Student: The target is a GCN5-related N-acetyltransferase from Alphaproteobacteria: MAADHLVQRWFALTREELPALAGARGWPVHLDHCFQRILLDHATGGPWRDTIASPAYRNASDEQLQQAIALGEQAIAGEQDMDRLNDKSLAWRGKRKGRTKRPGLS

The starting design is a 90-residue minibinder: NFKIPKSSEELMEKIFVKGEIDLEKFAKELLRRAKEKGIDKEIQYKIYRIYRLARKMNKGEISERELSDLKDMVDNFYYDHLDVLKELLQ

A model of the two together, with the target as the first chain:
């Protein structure tokens, strides 16, 4: 079970800070649940639901949530490429790379 | 009885291509059931967000960016919360 301060940081990061930057940074995703998917998938090395029971904020370990948060902070700092992170997350889920302006890529 | 599609791609096709599922009405009913069953508030919030954008879509007020977001939200929900979807649809 993740500590309360990590959960608070998690939601501030994914619901406020990352979405606020998406337009200016030209990121392929814009919404909290998309950032949550990307960051949690990377923290678990695959679709996060395979490792973490739903909902993630209640069931992720401190270490998993810390890793996801750190990755989001690296993306803010320009140290991680959000497009590559998103592509990898989608690839783990059997989806095509999302470089398109059309949602729901086949 | 609604049969849950075997994949998110099938669900997406039924909503956004074929129009067989009215996402606004579907999400509104899912939210009502989720509240009744005491489903986690984060998951209820995700259903609510889907409902709000689906309503904008039905009113013809949805932007291309918002439509892309809505498709991502539906896809993510299927992958991340299929167990909840099954529970709500029995």
């Amino acid at each position: 079970m993740a500590a309360d301060h990590l959960v608070q940081r998690w939601f501030a990061l994914t619901r406020e800070e990352l979405p606020a930057l998406a337009g200016a940074r030209g990121w392929p995703v814009h919404l909290d649940h998309c950032f949550q998917r990307i960051l949690l998938d990377h923290a678990t090395g695959g679709p996060w639901r395979d490792t973490i029971a739903s909902p993630a904020y209640r069931n992720a370990s401190d270490e998993q949530l810390q890793q996801a948060i750190a990755l989001g902070e690296q993306a803010i700092a320009g140290e991680q490429d959000m497009d590559r992170l998103n592509d990898k997350s989608l690839a783990w889920r059997g989806k095509r790379k999302g470089r398109t302006k059309r949602p729901g890529l086949s | 009885n609604f049969k849950i599609p075997k994949s998110s791609e099938e669900l997406m096709e039924k909503i956004f291509v074929k129009g067989e599922i009215d996402l606004e009405k579907f999400a509104k009913e899912l939210l009502r059931r989720a509240k009744e069953k005491g489903i986690d508030k984060e998951i209820q919030y995700k259903i609510y967000r889907i409902y709000r954008l689906a309503r904008k879509m039905n009113k013809g007020e949805i932007s291309e960016r918002e439509l892309s977001d809505l498709k991502d939200m539906v896809d993510n929900f299927y992958y991340d919360h299929l167990d909840v979807l099954k529970e709500l649809l029995q």

How does it sit on the target?

Tutor: All structures and outcomes here are computed predictions, with nothing measured in a lab. The binder mainly uses helices 3 and 4. Helix 3 and the loop before it face the target's F11, R15, D32, H33, P55 and Y57. Helix 4 runs from the target's H30 to its W48, offering acidic side chains to the basic target residues R49, R93 and K95. This design is our reference until a variant ranks higher.

Student: What do the replacements R65E, D72E and Y79L do in the binder's helix 4?

Tutor: The variant ranks lower, so the reference stays. Originally, R65 rests against the target's H30, D72 against its C34, and Y79 along its R93 and K95, with a hydrogen bond to the R93 backbone. Leucine's side chain cannot make that bond, which may matter, but the variant has no reliable placement from which to read new contacts.

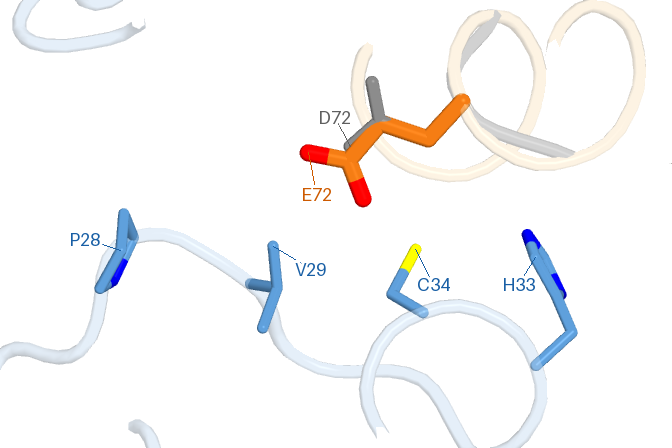
D72E overlaid on the reference pose near target H33 and C34, with the old side chain gray, the new one orange and target residues blue. The close-ups each come from a single predicted structure, whose polar contacts are dashed; a bond that most other predictions lack is treated as absent in the text.

Student: And R49M, L67W and D80M?

Tutor: They are predicted to diminish binding sharply. The binder's R49 forms a salt bridge with target D32, while L67 has no lasting contact. D80 hydrogen-bonds to target W48 and pairs with target R93. The new arrangement is uncertain, but uncharged methionines can keep neither salt bridge.

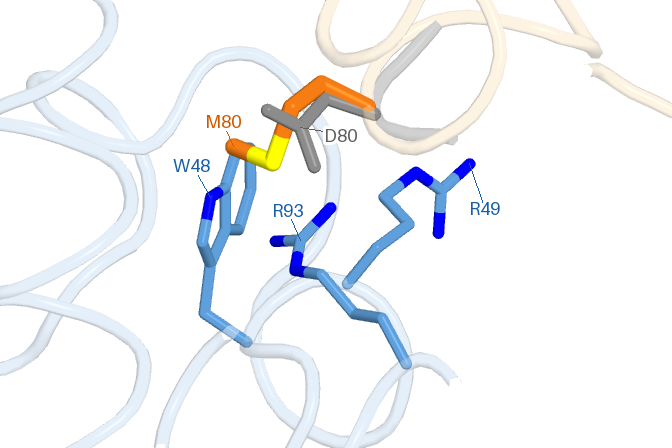
D80M overlaid on the reference pose, with target W48, R49 and R93.

Student: How about D40W in the loop and K41P at the start of helix 3?

Tutor: This pair outperforms in silico and becomes the reference. D40 had a hydrogen bond to target Y57 and a salt bridge to target R58; tryptophan instead lies against the target's P55 and R58. K41 had no steady partner, and proline just grazes target Y57. The binder's D69 also gains contact with target H30. Proline often suits a helix's first turn, so either replacement could be responsible.

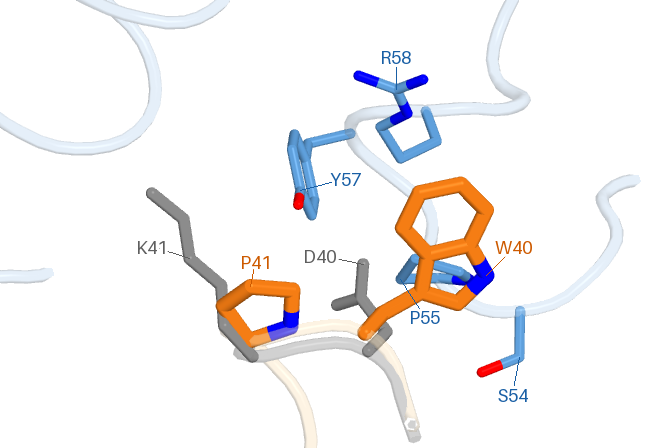
D40W and K41P beside target P55, Y57 and R58.

Student: What happens with E42D and Y45W in helix 3?

Tutor: The modelled interaction gets much weaker. In the reference, E42 touches the target's F11 and Y57, and Y45 leans on its R15. Aspartate may be too short or tryptophan too bulky, though the variant's position is too uncertain to tell.

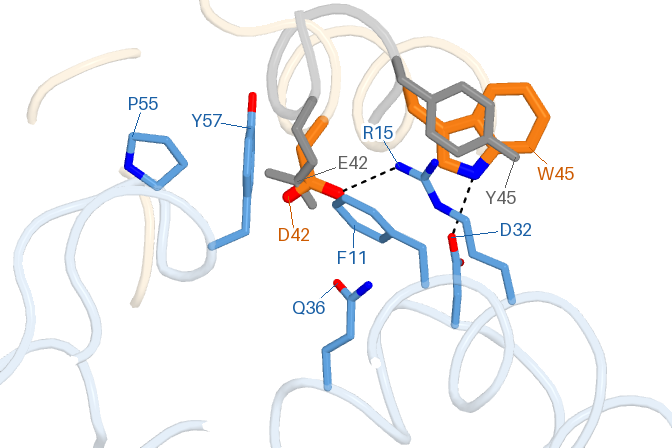
E42D and Y45W with target F11, R15 and Y57.

Student: What about I43Q and M73H?

Tutor: That design ranks far lower. I43 in helix 3 sits against target P55, and M73 in helix 4 against target L31 and H33. No dependable pose emerges, but both replacements put polar groups where hydrophobic side chains met the target, a plausible cost.

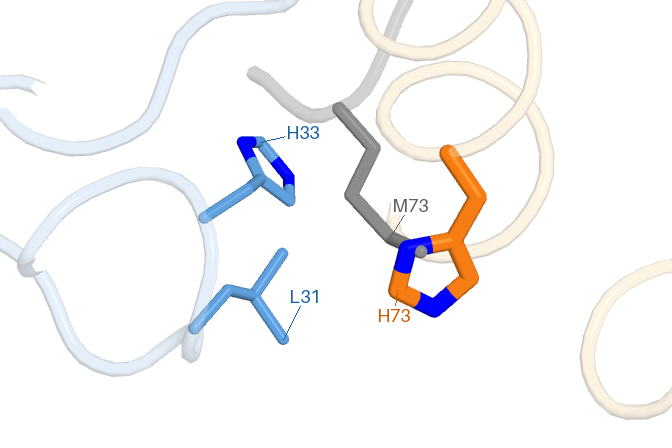
M73H beside target L31 and H33.

Student: How does the round with K46F, D72S and Y79D go?

Tutor: It is predicted to boost binding, and all three carry forward. F46 keeps lysine's contact with target H33, now with an aromatic ring. Position 72 leaves target C34, and its serine hydrogen-bonds to the target's H33 and G104 backbone. Where Y79 simply rested against target K95, D79 forms a salt bridge. Elsewhere, the binder's E42 gains a hydrogen bond to target Y57 but leaves F11, while its E9 and I43 lose target K95 and P55, respectively. The new polar bonds may outweigh those losses, but no single replacement can take the credit.

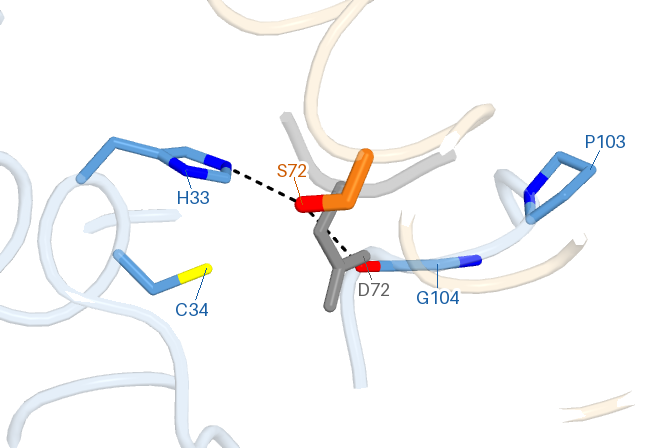
D72S with target H33, C34 and G104.

Student: From that reference, what do S8Q, I43T and D79W give?

Tutor: They underperform by a wide margin in silico. In helix 1, position 8 loses a faint contact with target R102, while position 43 skims target S54 either way. W79 lies against the target's R37, L90 and R93 but gives up the K95 salt bridge, suggesting that extra contact surface is a poor substitute for the charge.

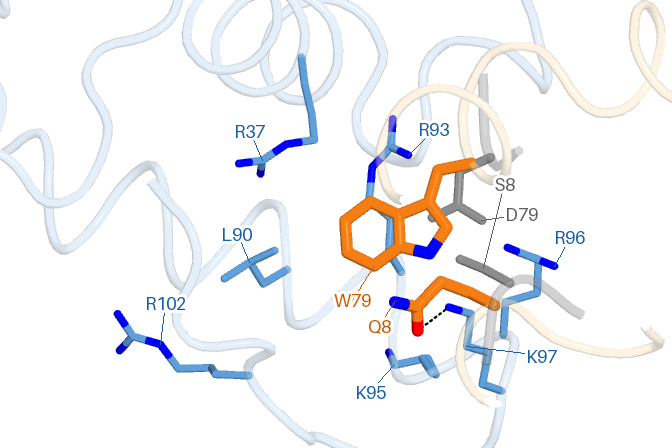
D79W and S8Q with target R37, L90, R93, K95 and R102.

Student: And D75L with D80N?

Tutor: Binding is predicted to diminish greatly. D75 in helix 4 pairs with the target's K95 and R102, and D80 with its R93. The variant cannot be placed with confidence, but it removes two negative charges facing a positive patch. Asparagine keeps roughly aspartate's shape, yet cannot form a salt bridge.

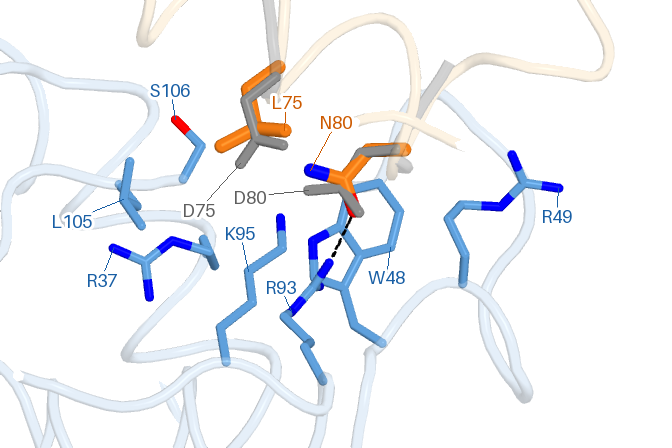
D80N and D75L with target W48, R49, R93 and K95.

Student: What comes of F46Y, D69N and D79I?

Tutor: A far lower rank. In the reference, F46 meets target H33, D69 hydrogen-bonds to target H30 and touches L31, and D79 pairs with target K95. The new contacts are unresolved. Again two acids disappear from helix 4, although the added hydroxyl at 46 could also contribute.

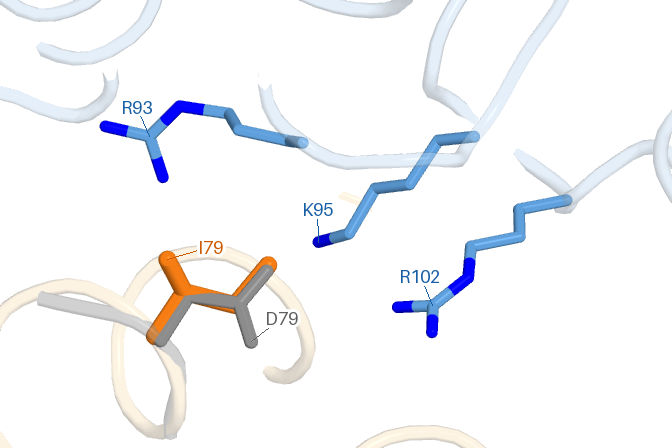
D79I overlaid on the reference pose, with target R93, K95 and R102.

Student: Suppose the replacements are R65L, S72H and D79Y.

Tutor: Then the modelled interaction becomes far weaker. Leucine cannot keep R65's hydrogen bond to target H30, and tyrosine cannot keep D79's salt bridge to target K95. Histidine may also crowd the spot where serine meets target H33 and G104. Without a trustworthy pose, these remain inferences.

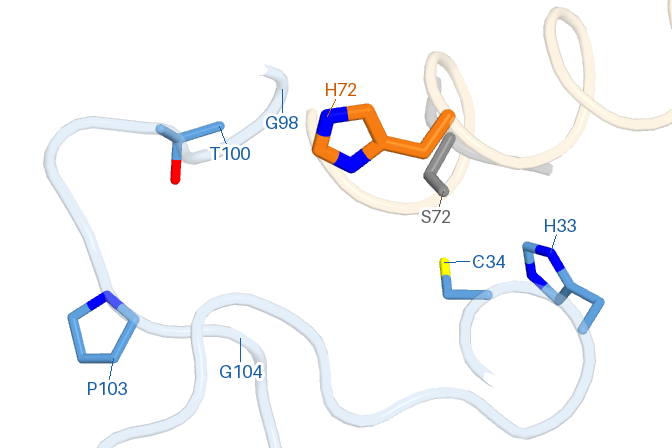
S72H with target H33, C34, P103 and G104.

Student: How do D79H and D83N fare?

Tutor: They underperform heavily in silico. These helix 4 aspartates pair with the target's K95 and R49, respectively. Neither new side chain is negative, so lost attraction is a reasonable guess, though the prediction settles on no clear arrangement.

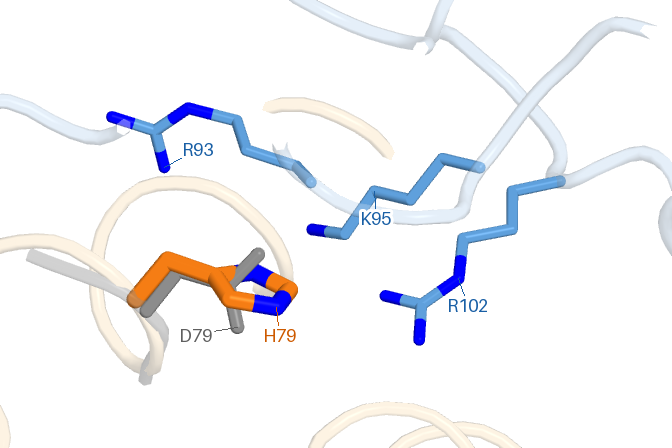
D79H overlaid on the reference pose, near target R93, K95 and R102.

Student: What about D69W and S72T?

Tutor: The pair ranks far below the reference. D69 and S72 are small residues that hydrogen-bond to the target's H30 and H33. Tryptophan is much larger, and threonine, while keeping a hydroxyl, adds a branch that helices tend to disfavor. Either might spoil the fit, but the resulting contacts are unclear.

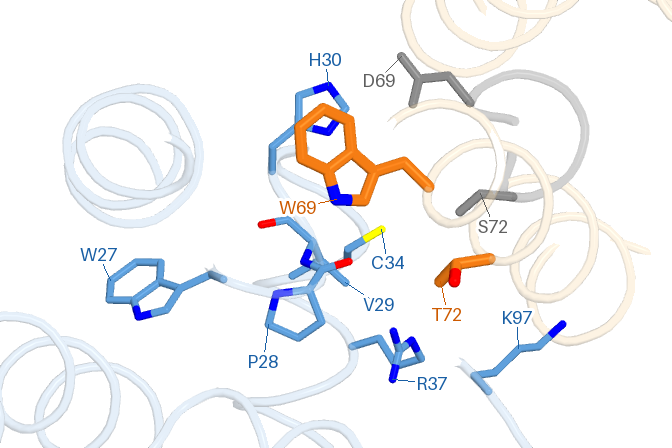
S72T and D69W with target V29, H30, C34 and R37.

Student: And D75W with D79Q?

Tutor: They are predicted to diminish binding substantially. W75 trades salt bridges with target K95 and R102 for contact with target R37, L90, R93 and K95. Q79 trades its K95 bridge for a hydrogen bond to target R93. The binder's N76 even gains a hydrogen bond to target R37, so the surfaces still meet. This patch seems to prefer opposite charges to neutral contacts.

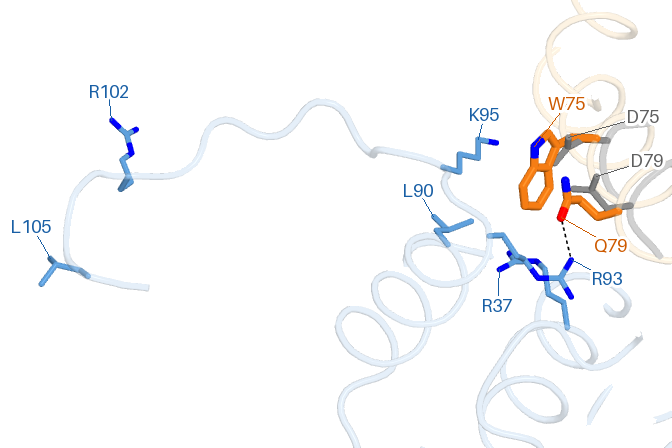
D75W and D79Q with target R37, L90, R93, K95 and R102.

Student: What do E42K and D80Y do?

Tutor: The modelled interaction weakens greatly. E42 hydrogen-bonds to target Y57 in the reference, and lysine reverses its charge. D80 sits among the target's W48, R49 and R93, where a large neutral ring may fit poorly. There is no reliable pose to show which matters more.

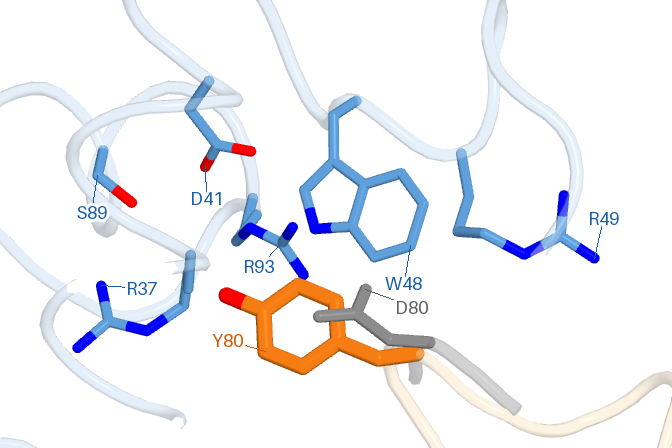
D80Y overlaid on the reference pose, among target W48, R49 and R93.

Student: How about S8F and D69P?

Tutor: This variant ranks much lower. S8 only brushes target R102, whereas D69 engages target H30 and L31. Proline at 69 removes the carboxylate and may distort helix 4 from within. The variant's placement is uncertain, however, and phenylalanine could share the blame.

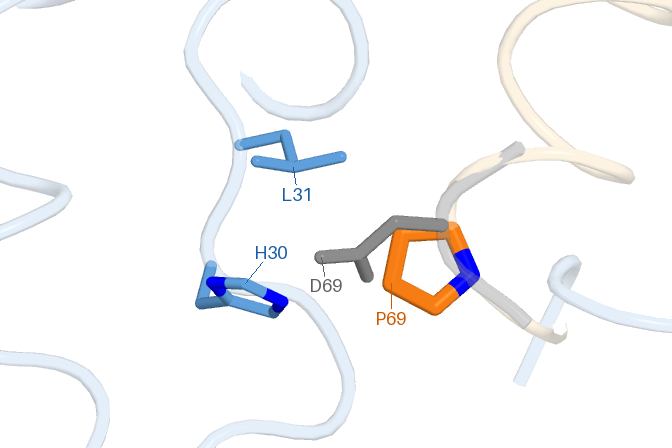
D69P overlaid on the reference pose, beside target H30 and L31.

Student: What happens with W40D and D83N?

Tutor: The design strongly outperforms in silico and becomes the reference. Tryptophan lay against target P55 and R58; the restored aspartate still touches P55 and regains the hydrogen bond to target Y57 and the salt bridge to R58. Nearby, the binder's E42 exchanges its Y57 hydrogen bond for contact with target F11 and a salt bridge to target R15, and I43 returns to target P55. N83 loses its salt bridge and only grazes target R49, while the binder's R65 loses its hydrogen bond to target H30.

The gains around the loop plausibly drive the result, though neither replacement appears alone. They also suggest that the earlier D40W and K41P result may owe more to the proline.

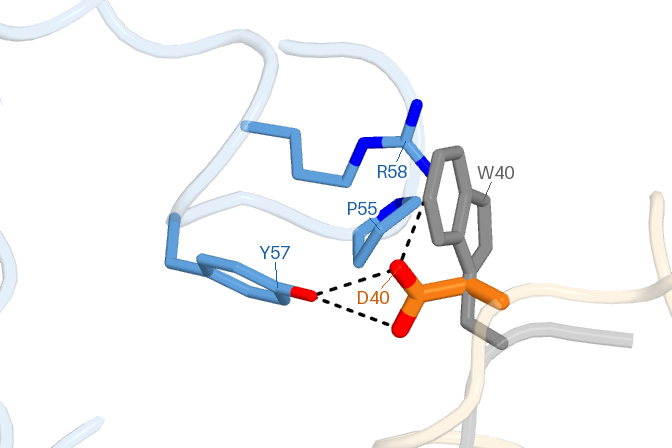
W40D beside target P55, Y57 and R58.

Student: From there, what about K71E and S72N?

Tutor: The modelled interaction gets weaker. Position 71, previously without a steady partner, gains a salt bridge to target R102. But N72 loses serine's hydrogen bonds to target H33 and only skims target V29 and C34. The binder shifts, bringing its E9, D69 and M73 against the target's K95, H30 and L31, respectively. Those additions apparently fail to make up for the loss at H33.

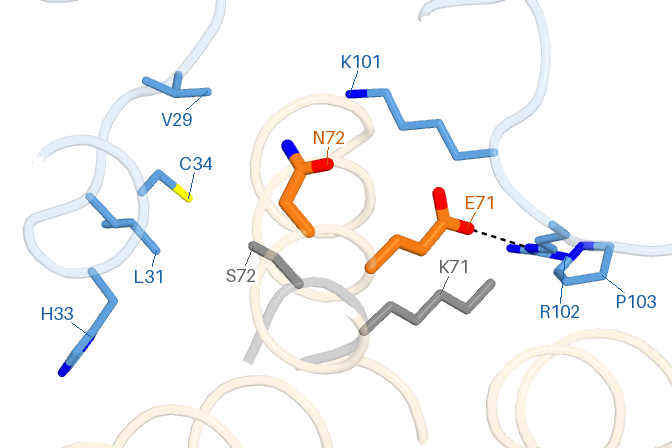
S72N and K71E with target V29, H33, C34 and R102.

Student: And R49N with D80Q?

Tutor: They rank far lower, leaving the reference unchanged. The binder's position 49 loses its salt bridge to target D32 and finds no steady substitute. Q80 still touches target W48 and makes a backbone hydrogen bond with target R49, but lacks aspartate's W48 hydrogen bond and R93 salt bridge. The binder's S72 also loses a hydrogen bond to target H33. The missing charge pairs are a likely cause.

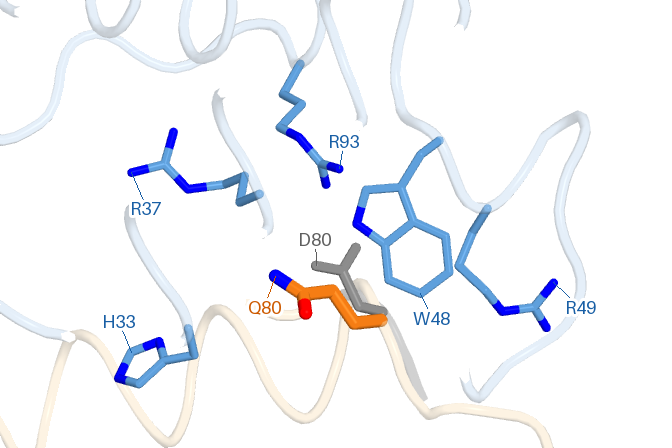
D80Q with target H33, W48, R49 and R93.

Student: Which design is best overall?

Tutor: The one from the W40D and D83N round: NFKIPKSSEELMEKIFVKGEIDLEKFAKELLRRAKEKGIDPEIQYFIYRIYRLARKMNKGEISERELSDLKSMVDNFYDDHLNVLKELLQ

It ranks far higher than the start and has a confidently predicted interface. It carries K41P, K46F, D72S, Y79D and D83N, with position 40 back at aspartate.

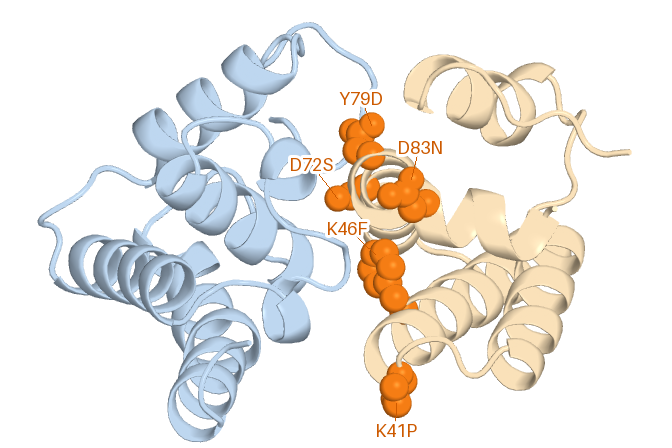
The final complex, with the target pale blue, the binder pale orange and side chains that differ from the start as orange spheres.

Student: So what does this target want from a binder?

Tutor: The predictions favor acids on helix 4 facing the target's basic patch: D75 for K95 and R102, D79 for K95, and D80 for R93 and a hydrogen bond to W48. Around target H33, they favor a small hydrogen-bonding serine at 72, with F46, M73 and N76 nestled against the histidine and D69 bonding to nearby target H30. In the loop and helix 3, they favor D40 for target Y57 and R58, proline at 41, E42 for target F11 and R15, hydrophobic I43 for target P55, and the binder's R49 for target D32.

They disfavor neutral residues at 75, 79 and 80, even large ones offering more contact, as well as anything bigger than serine at 72, polar replacements at 43, and loss of the binder's E42, R49 or D69. Because the replacements come in groups, each preference is an inference. Some salt bridges appear dispensable, as at 83, and adding one, as at 71, does not guarantee a higher rank.